# Design review: a minibinder against a nuclear transport factor 2 family protein

Target, a nuclear transport factor 2 family protein from Rhodocyclales: MSTTPSNLRRRILGLFVSSLMLTACGAEIRPGRPDPLRTEVQDLVSELERSLRFGGWSAVEHYFSSDYRGYLNDLREHFDNQRRHKLAFDVQLMINRILQQENLINVSVSWWQRWNDLQGKPHKANGTSELILRRERGELRIIDIRRPFFSGKP

Starting binder, 72 residues: NVYFSYSLEDFLRFLEDMVRFLERMYEDFGVSEDEVIREQAEFLAGVNPADLTALQEDFARFRQRMFRKYGR

Backbone model:
């Protein structure tokens, strides 16, 4: 059973809705406005996830600052190596926390990967990374990464 | 009383992340359907949905706990 059954998805959604209905009892819910920074960061992380899953290095490199503090060629080499050795690759990124401090934005991200090796054996890994972002010419760019998920294990 | 102050878009993104994560636990970590739902129920019972930042941090801790418990 390699795909998620529709029954599980329905149960997950049903429990969430039921929990909200119980929570709403006695609670006040007000429509919120989008947080522009949170939206921008979420978009970047989603686009990075998509680039890591489906794109080439040039797609991933787009999100990096020219002032990136590490060695961008090392990241490229790790990315290329993973492309050659990880079959049926899949990755998920989910934001843990966003902290803005002056002109830097610290984004803690959980990551999860699945792949088959060249012999067809399944592998998985997960970890946490921190993206340090800076706004450059109106766009958020990565200037530092701690524990990059495509350069090593957690 | 609790005030919720986040947009519909933010709410739907959180819901999608919860679904994606829990489906992943089922598909790739061998967590049965009943275990997934039980874990979700425990998480939801313990959350304070006062703001999205707090909810997001609670969910992050939940994900880490699930990976630790089931991640072999």
């Amino acid at each position: 059973m390699s795909t998620t059954p529709s029954n599980l998805r329905r149960r997950i959604l049903g429990l969430f809705v039921s929990s909200l209905m119980l929570t709403a009892c006695g609670a006040e819910i007000r429509p919120g406005r989008p947080d522009p920074l949170r939206t921008e960061v979420q978009d970047l992380v989603s686009e990075l996830e998509r680039s890591l899953r489906f794109g080439g290095w040039s797609a991933v490199e787009h999100y990096f600052s020219s002032d990136y503090r590490g060695y961008l060629n090392d990241l490229r080499e790790h990315f290329d190596n993973q492309r050659r050795h990880k079959l049926a690759f899949d990755v998920q990124l989910m934001i843990n926390r966003i902290l803005q401090q002056e002109n830097l934005i610290n984004v803690s991200v959980s990551w999860w990967q699945r792949w088959n090796d060249l012999q067809g054996k399944p592998h998985k890994a997960n970890g946490t990374s921190e993206l340090i972002l800076r706004r450059e010419r109106g766009e958020l760019r990565i200037i530092d990464i701690r524990r990059p998920f495509f350069s090593g294990k957690p | 009383n609790v005030y919720f102050s986040y947009s519909l878009e933010d709410f739907l993104r959180f819901l999608e992340d919860m679904v994606r994560f829990l489906e992943r636990m089922y598909e790739d970590f061998g967590v049965s359907e009943d275990e997934v739902i039980r874990e979700q129920a425990e998480f939801l019972a313990g959350v304070n949905p006062a703001d999205l930042t707090a909810l997001q941090e609670d969910f992050a801790r939940f994900r880490q706990r699930m990976f630790r418990k089931y991640g072999r």

The site on the target included a largely hydrophobic helix (N7 to A24), the following loop (A27 to D35), a polar helix (R38 to R53) and strands bearing M94 and W112. The binder met it with an N-terminal loop and three helices. All structures and effects on binding described here were computed, not measured in a laboratory.

Each variant was built from, and compared with, the best design up to that point, called the template. All changes were in the binder.

## 1. V2->T and D28->G

Binder V2 made a backbone hydrogen bond with target E28, while D28 lay against target W112 and formed a salt bridge with R114. The modelled interaction became much weaker.

T2 kept its bond, but G28 was left with only a backbone hydrogen bond to target K124. Glycine may have cost both packing and stability at the end of helix 1, although its effect was not isolated.

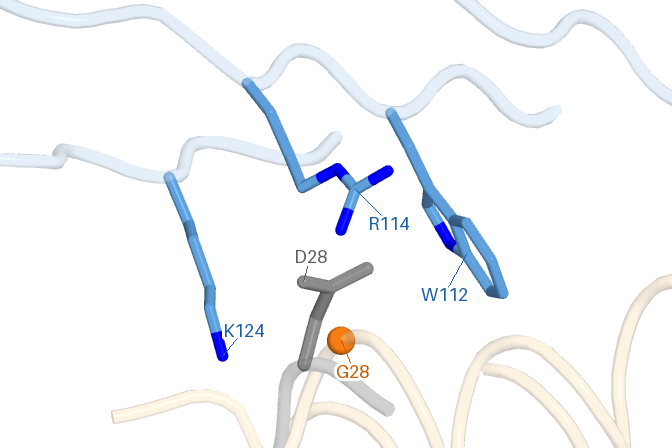
Binder D28->G with target W112, R114 and K124, showing the old side chain in gray, the new residue in orange and target residues in blue. Throughout, dashed lines are the polar contacts of just the one model drawn; the text goes by what most predictions agree on, which may be fewer bonds.

## 2. L52->E and F59->M

In binder helix 3, L52 rested against target R38 and F59 grazed target M94. This variant ranked lower than the template.

E52 formed a salt bridge with target R38, and M59 had no consistent partner. The new charge pair apparently did not repay what the two original hydrophobic side chains had provided.

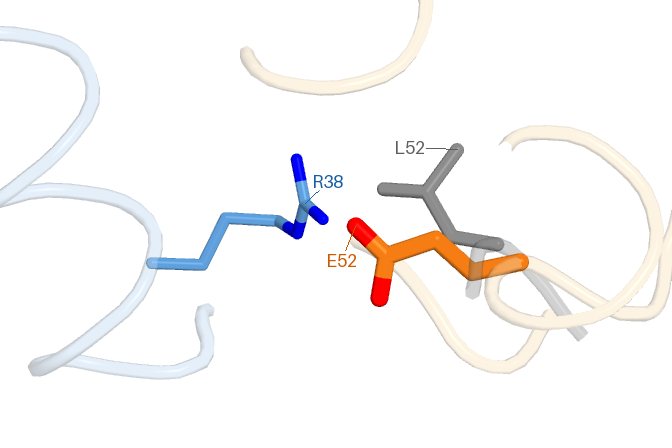
Binder L52->E beside target R38.

## 3. S7->D and D17->E

S7, in the binder's N-terminal loop, touched target P34, and D17 in helix 1 touched target M94. The result was inferior by the score.

Both replacements kept those partners, and neither found a salt bridge. Elsewhere, binder R20 lost target M94 and Q56 replaced L52 against target R38, but these shifts offered no clear explanation.

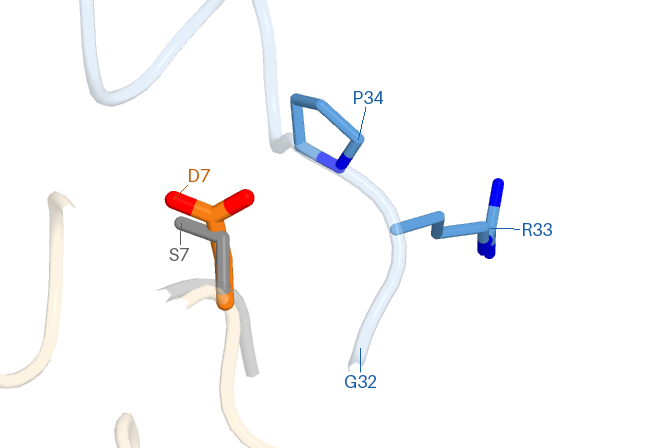
Binder S7->D near target G32, R33 and P34.

## 4. L15->R and R24->H

In helix 1, L15 packed against target L13 and F16. Binder R24 paired with target D90 and lay on W112, close to the like charge of R114. The ranking hardly moved, and the template stayed.

R15 kept both contacts, presumably through its aliphatic stem. H24 retained only target W112, while binder E27 gained a salt bridge to target R114. Lost attraction and relieved repulsion may have balanced out.

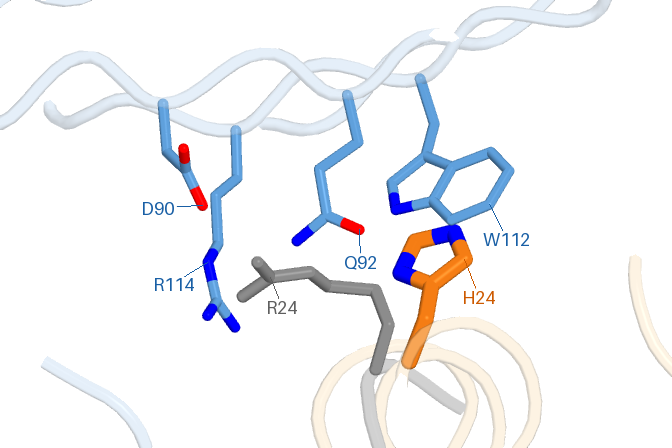
Binder R24->H among target D90, Q92, W112 and R114.

## 5. R24->Q and D28->S

Binder R24 and D28 both touched target W112 and formed salt bridges with target D90 and R114, respectively. The modelled interaction remained about as strong, and neither change was kept.

Q24 packed against target Q92 and W112, while S28 kept W112 and hydrogen-bonded to R114. The two salt bridges thus seemed replaceable by neutral polar side chains that still covered the tryptophan.

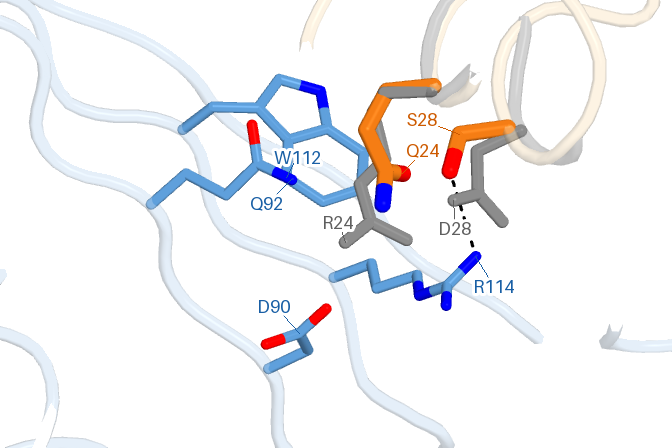
Binder R24->Q and D28->S with target D90, Q92, W112 and R114.

## 6. A41->R and F67->S

A41 in helix 2 only brushed target L15, whereas F67 in helix 3 lay against target W112 and N126. By the score, this variant was about level with the template, which was retained.

R41 remained peripheral, and S67 made no lasting contact. Either the ring was dispensable, or new hydrogen bonds, from binder R24 to target Q92 and from the D28 backbone to target K124, made up for it.

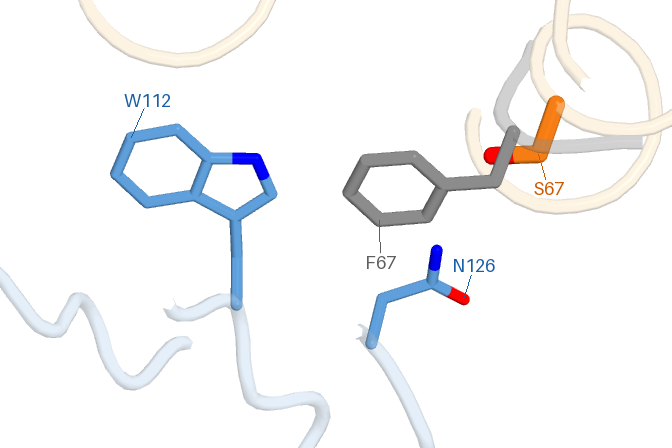
Binder F67->S next to target W112 and N126.

## 7. R13->H and F29->Y

R13 in helix 1 touched target Q42 and paired with D43. Binder F29, in the loop after that helix, rested on target W112 and K124. The variant ranked higher and became the template.

H13 gave up the salt bridge but added a hydrogen bond to target Q42, and Y29 kept only target K124. A compact polar side chain may suit the surface around Q42, though either change could have supplied the gain.

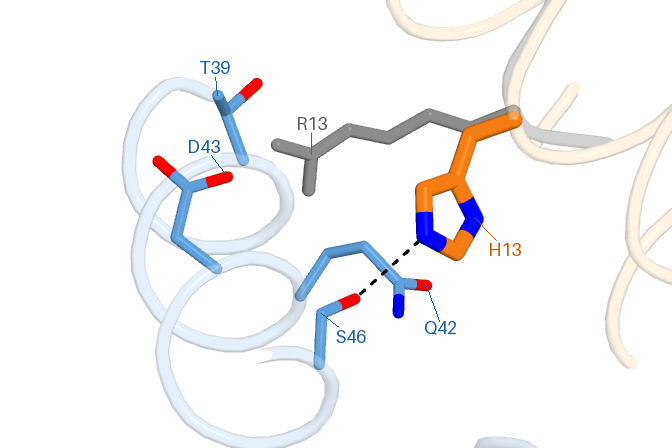
Binder R13->H facing target T39, Q42, D43 and S46.

## 8. F4->L and D10->E

In the new template, binder loop residue F4 had no stable contact, and D10 in helix 1 scarcely reached target R38 and T39. The modelled interaction grew stronger, and both changes were carried forward.

L4 packed against target I29 and P31, with backbone hydrogen bonds to R30 and G32. E10 formed a salt bridge with target R38, touched P34 and hydrogen-bonded to the D35 backbone. Leucine probably let the two loops lie together, while glutamate's extra methylene likely brought its charge within reach.

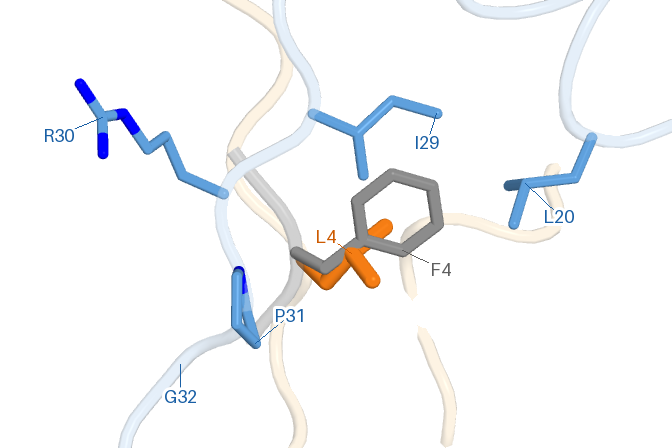
Binder F4->L with target L20, I29, R30, P31 and G32.

## 9. S5->A and A60->V

Binder loop residue S5 made slight contact with target R33 and R38, and A60 in helix 3 sat against target N96. Together the changes proved inferior by the score.

A5 had no steady partner, V60 still met target N96, and binder L4 lost target P31. Removing the hydroxyl may have loosened the loop, or the branched valine may have suited the helix less well.

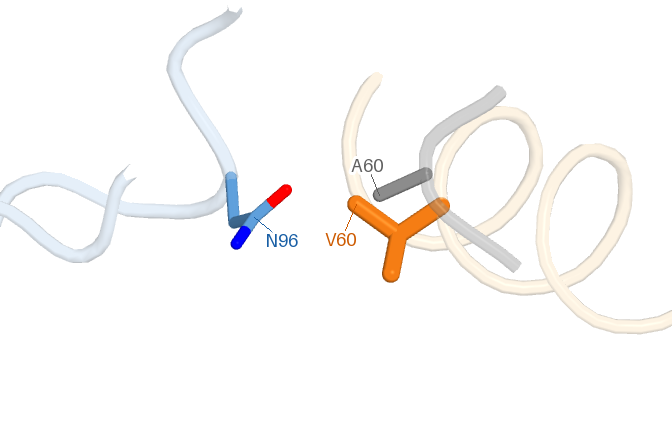
Binder A60->V beside target N96.

## 10. D17->K and R63->K

D17 in helix 1 and R63 in helix 3 both touched target M94, and R63 also hydrogen-bonded to target N96 and S110. This variant was superior by the score and took over as the template.

K17 formed a salt bridge with target E49 and hydrogen bonds to Q92 and the L93 backbone, despite nearby R53. Binder R20 lost its own pairing with E49. K63 preserved arginine's contacts and added packing against target S110 and W112. Compared with the earlier glutamate, this suggested that position 17 preferred a long, positive side chain, although K63 may have shared the credit.

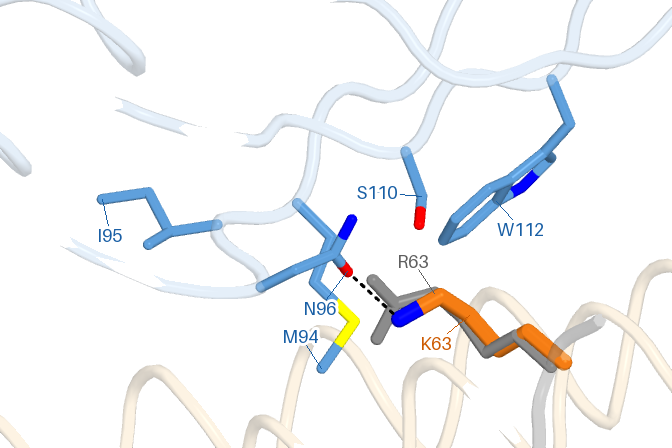
Binder R63->K among target M94, I95, N96, S110 and W112.

## 11. E10->R and L22->Y

In helix 1, E10 paired with target R38 and L22 packed against target I12. The variant ranked far lower.

The binder could no longer be placed reliably, so its new contacts were unknown. Arginine would be expected to repel target R38, and tyrosine might have crowded I12.

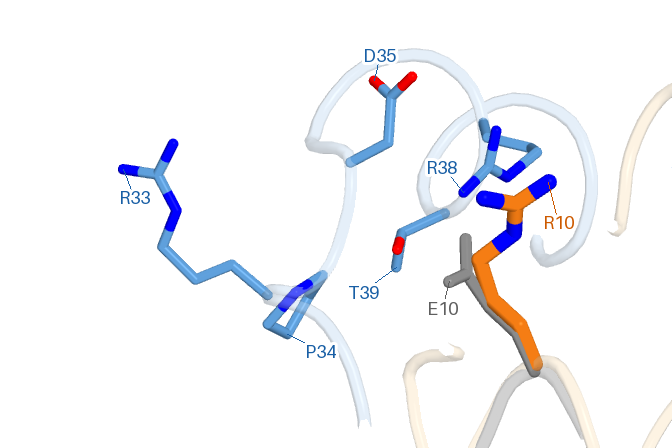
Binder E10->R, laid onto the earlier design's pose, with target R33, P34, D35, R38 and T39.

## 12. E33->A and F67->L

E33 in helix 2 hydrogen-bonded to target N7, touched L8 and formed a salt bridge with R11. Binder F67 covered target W112 and N126. The modelled interaction weakened.

A33 only skimmed target L8 and R11, L67 kept just N126, and binder K17 lost its bond to target Q92. Since serine had been tolerated at position 67, losing the glutamate seemed the likelier cause.

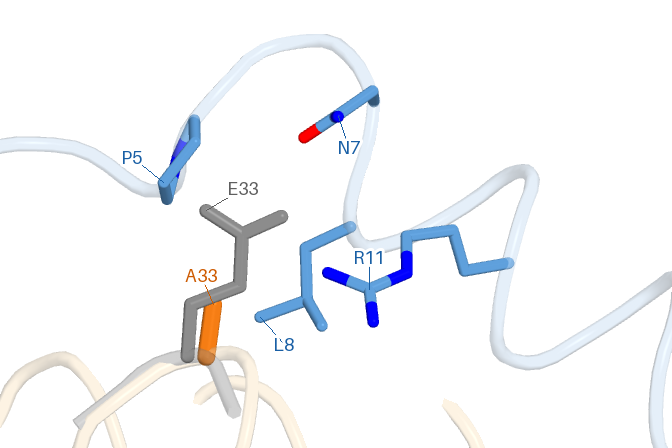
Binder E33->A near target P5, N7, L8 and R11.

## 13. E10->K and A41->E

Binder E10 held the salt bridge to target R38, while A41 lay at the edge of target L15. By the score, the result was far inferior.

No dependable arrangement of the complex emerged. A second positive residue at position 10 had now accompanied a large drop, pointing to repulsion from target R38, though an acid near the hydrophobic L15 could also have hurt.

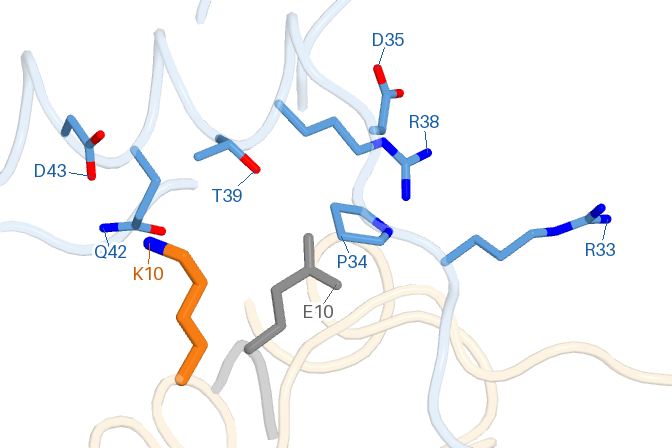
Binder E10->K with target R33, P34, D35, R38, T39, Q42 and D43.

## 14. I37->D and F59->I

I37 in helix 2 nestled among target L8, R11 and I12, and binder F59 by now packed against target M94. A far weaker modelled interaction followed.

The binder's position was too uncertain to assign contacts. Burying a charged aspartate against mostly hydrophobic side chains was a plausible cause, perhaps compounded by losing the ring at position 59.

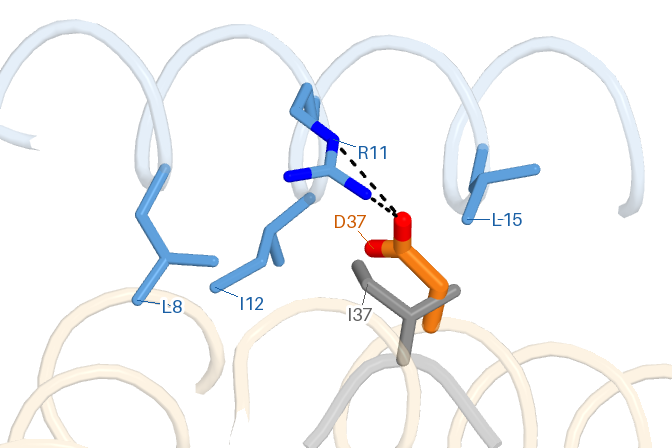
Binder I37->D among target L8, R11, I12 and L15.

## 15. F14->M and L44->H

F14 in helix 1 leaned on target M94, and L44 in helix 2 met target L15, F16 and S19. This pair ranked much lower than the template.

M14 hardly reached target M94, H44 lost target L15, and binder F11 came away from target F16. Hydrophobic packing thus thinned on both the target's strands and its first helix, which probably explained the drop.

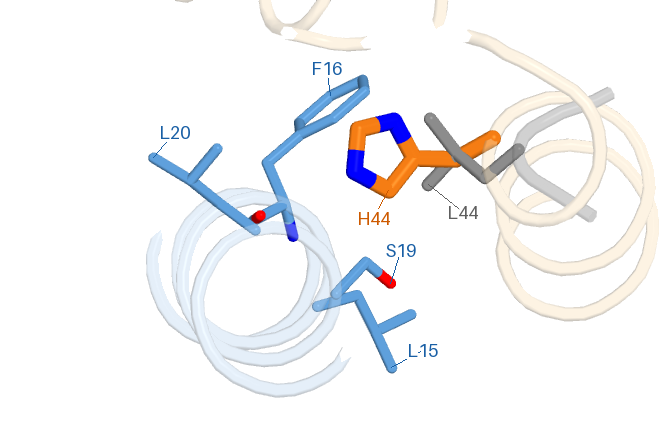
Binder L44->H beside target L15, F16, S19 and L20.

## 16. Y3->Q and F67->I

Binder loop residue Y3 lay along target R30, and F67 touched target W112 and N126. The variant came out inferior by the score.

Q3 traded packing for hydrogen bonds to the backbone of target R30 and P31, I67 made only glancing contact, and binder K17 again lost its bond to target Q92. Given the earlier tolerance at position 67, the tyrosine ring may have been the greater loss.

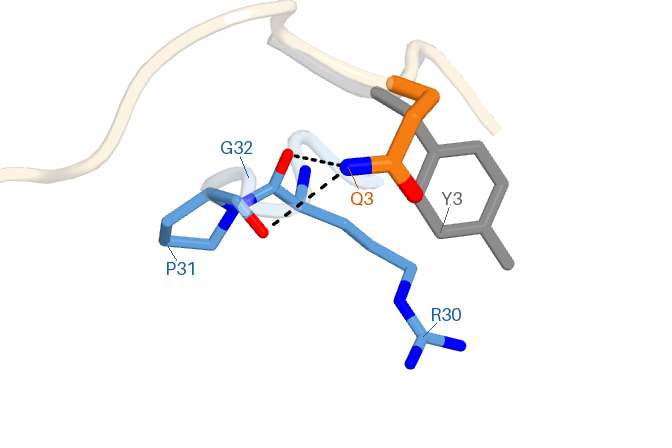
Binder Y3->Q alongside target R30, P31 and G32.

## 17. L8->Y and V36->L

Binder L8 in helix 1 just reached target P31, and V36 in helix 2 packed against the target's own L8. The ranking was essentially unchanged, so the template stood.

Y8 remained marginal, and L36 kept the same partner. The extra bulk apparently found little more to grip.

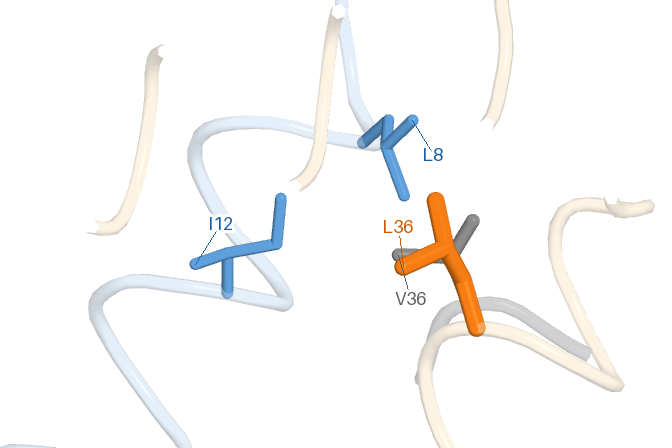
Binder V36->L next to target L8 and I12.

## The best design and what the target favored

The best design overall was variant 10: NVYLSYSLEEFLHFLEKMVRFLERMYEDYGVSEDEVIREQAEFLAGVNPADLTALQEDFARFKQRMFRKYGR

It carried F4->L, D10->E, R13->H, D17->K, F29->Y and R63->K, and ranked far higher than the starting binder.

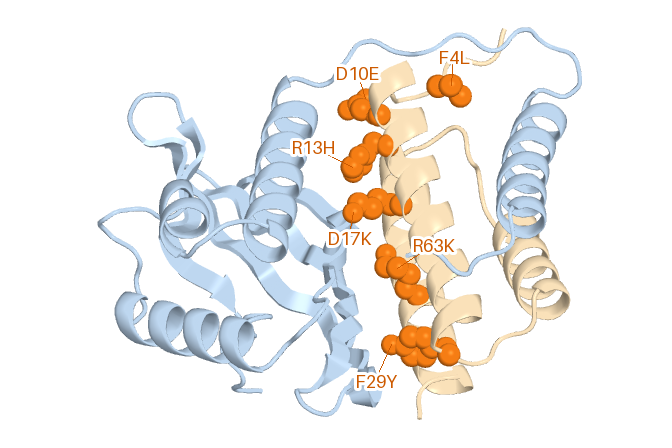
The final complex, with the target in pale blue, the binder in pale orange and side chains that differ from the start as orange spheres.

Because changes came in pairs, preferences at single positions remained inferences. The predictions favored hydrophobic side chains at binder positions 22, 37 and 44 against the target's first helix, and phenylalanines at 14 and 59 against target M94. Along the target's loop, they favored binder Y3 and L4, supported by backbone hydrogen bonds.

Around this packing, they favored glutamates at 10 and 33 for target R38 and R11, lysine at 17 for target E49 and Q92, histidine at 13 for target Q42, and lysine at 63 across the strands. Binder positions 8, 15, 24 and 36 appeared more permissive.

The predictions argued most strongly against a positive charge at 10, an acid at 37, histidine at 44 and glycine at 28. Trading existing packing for a new polar contact, as at 3 and 52, also went with weaker predicted binding.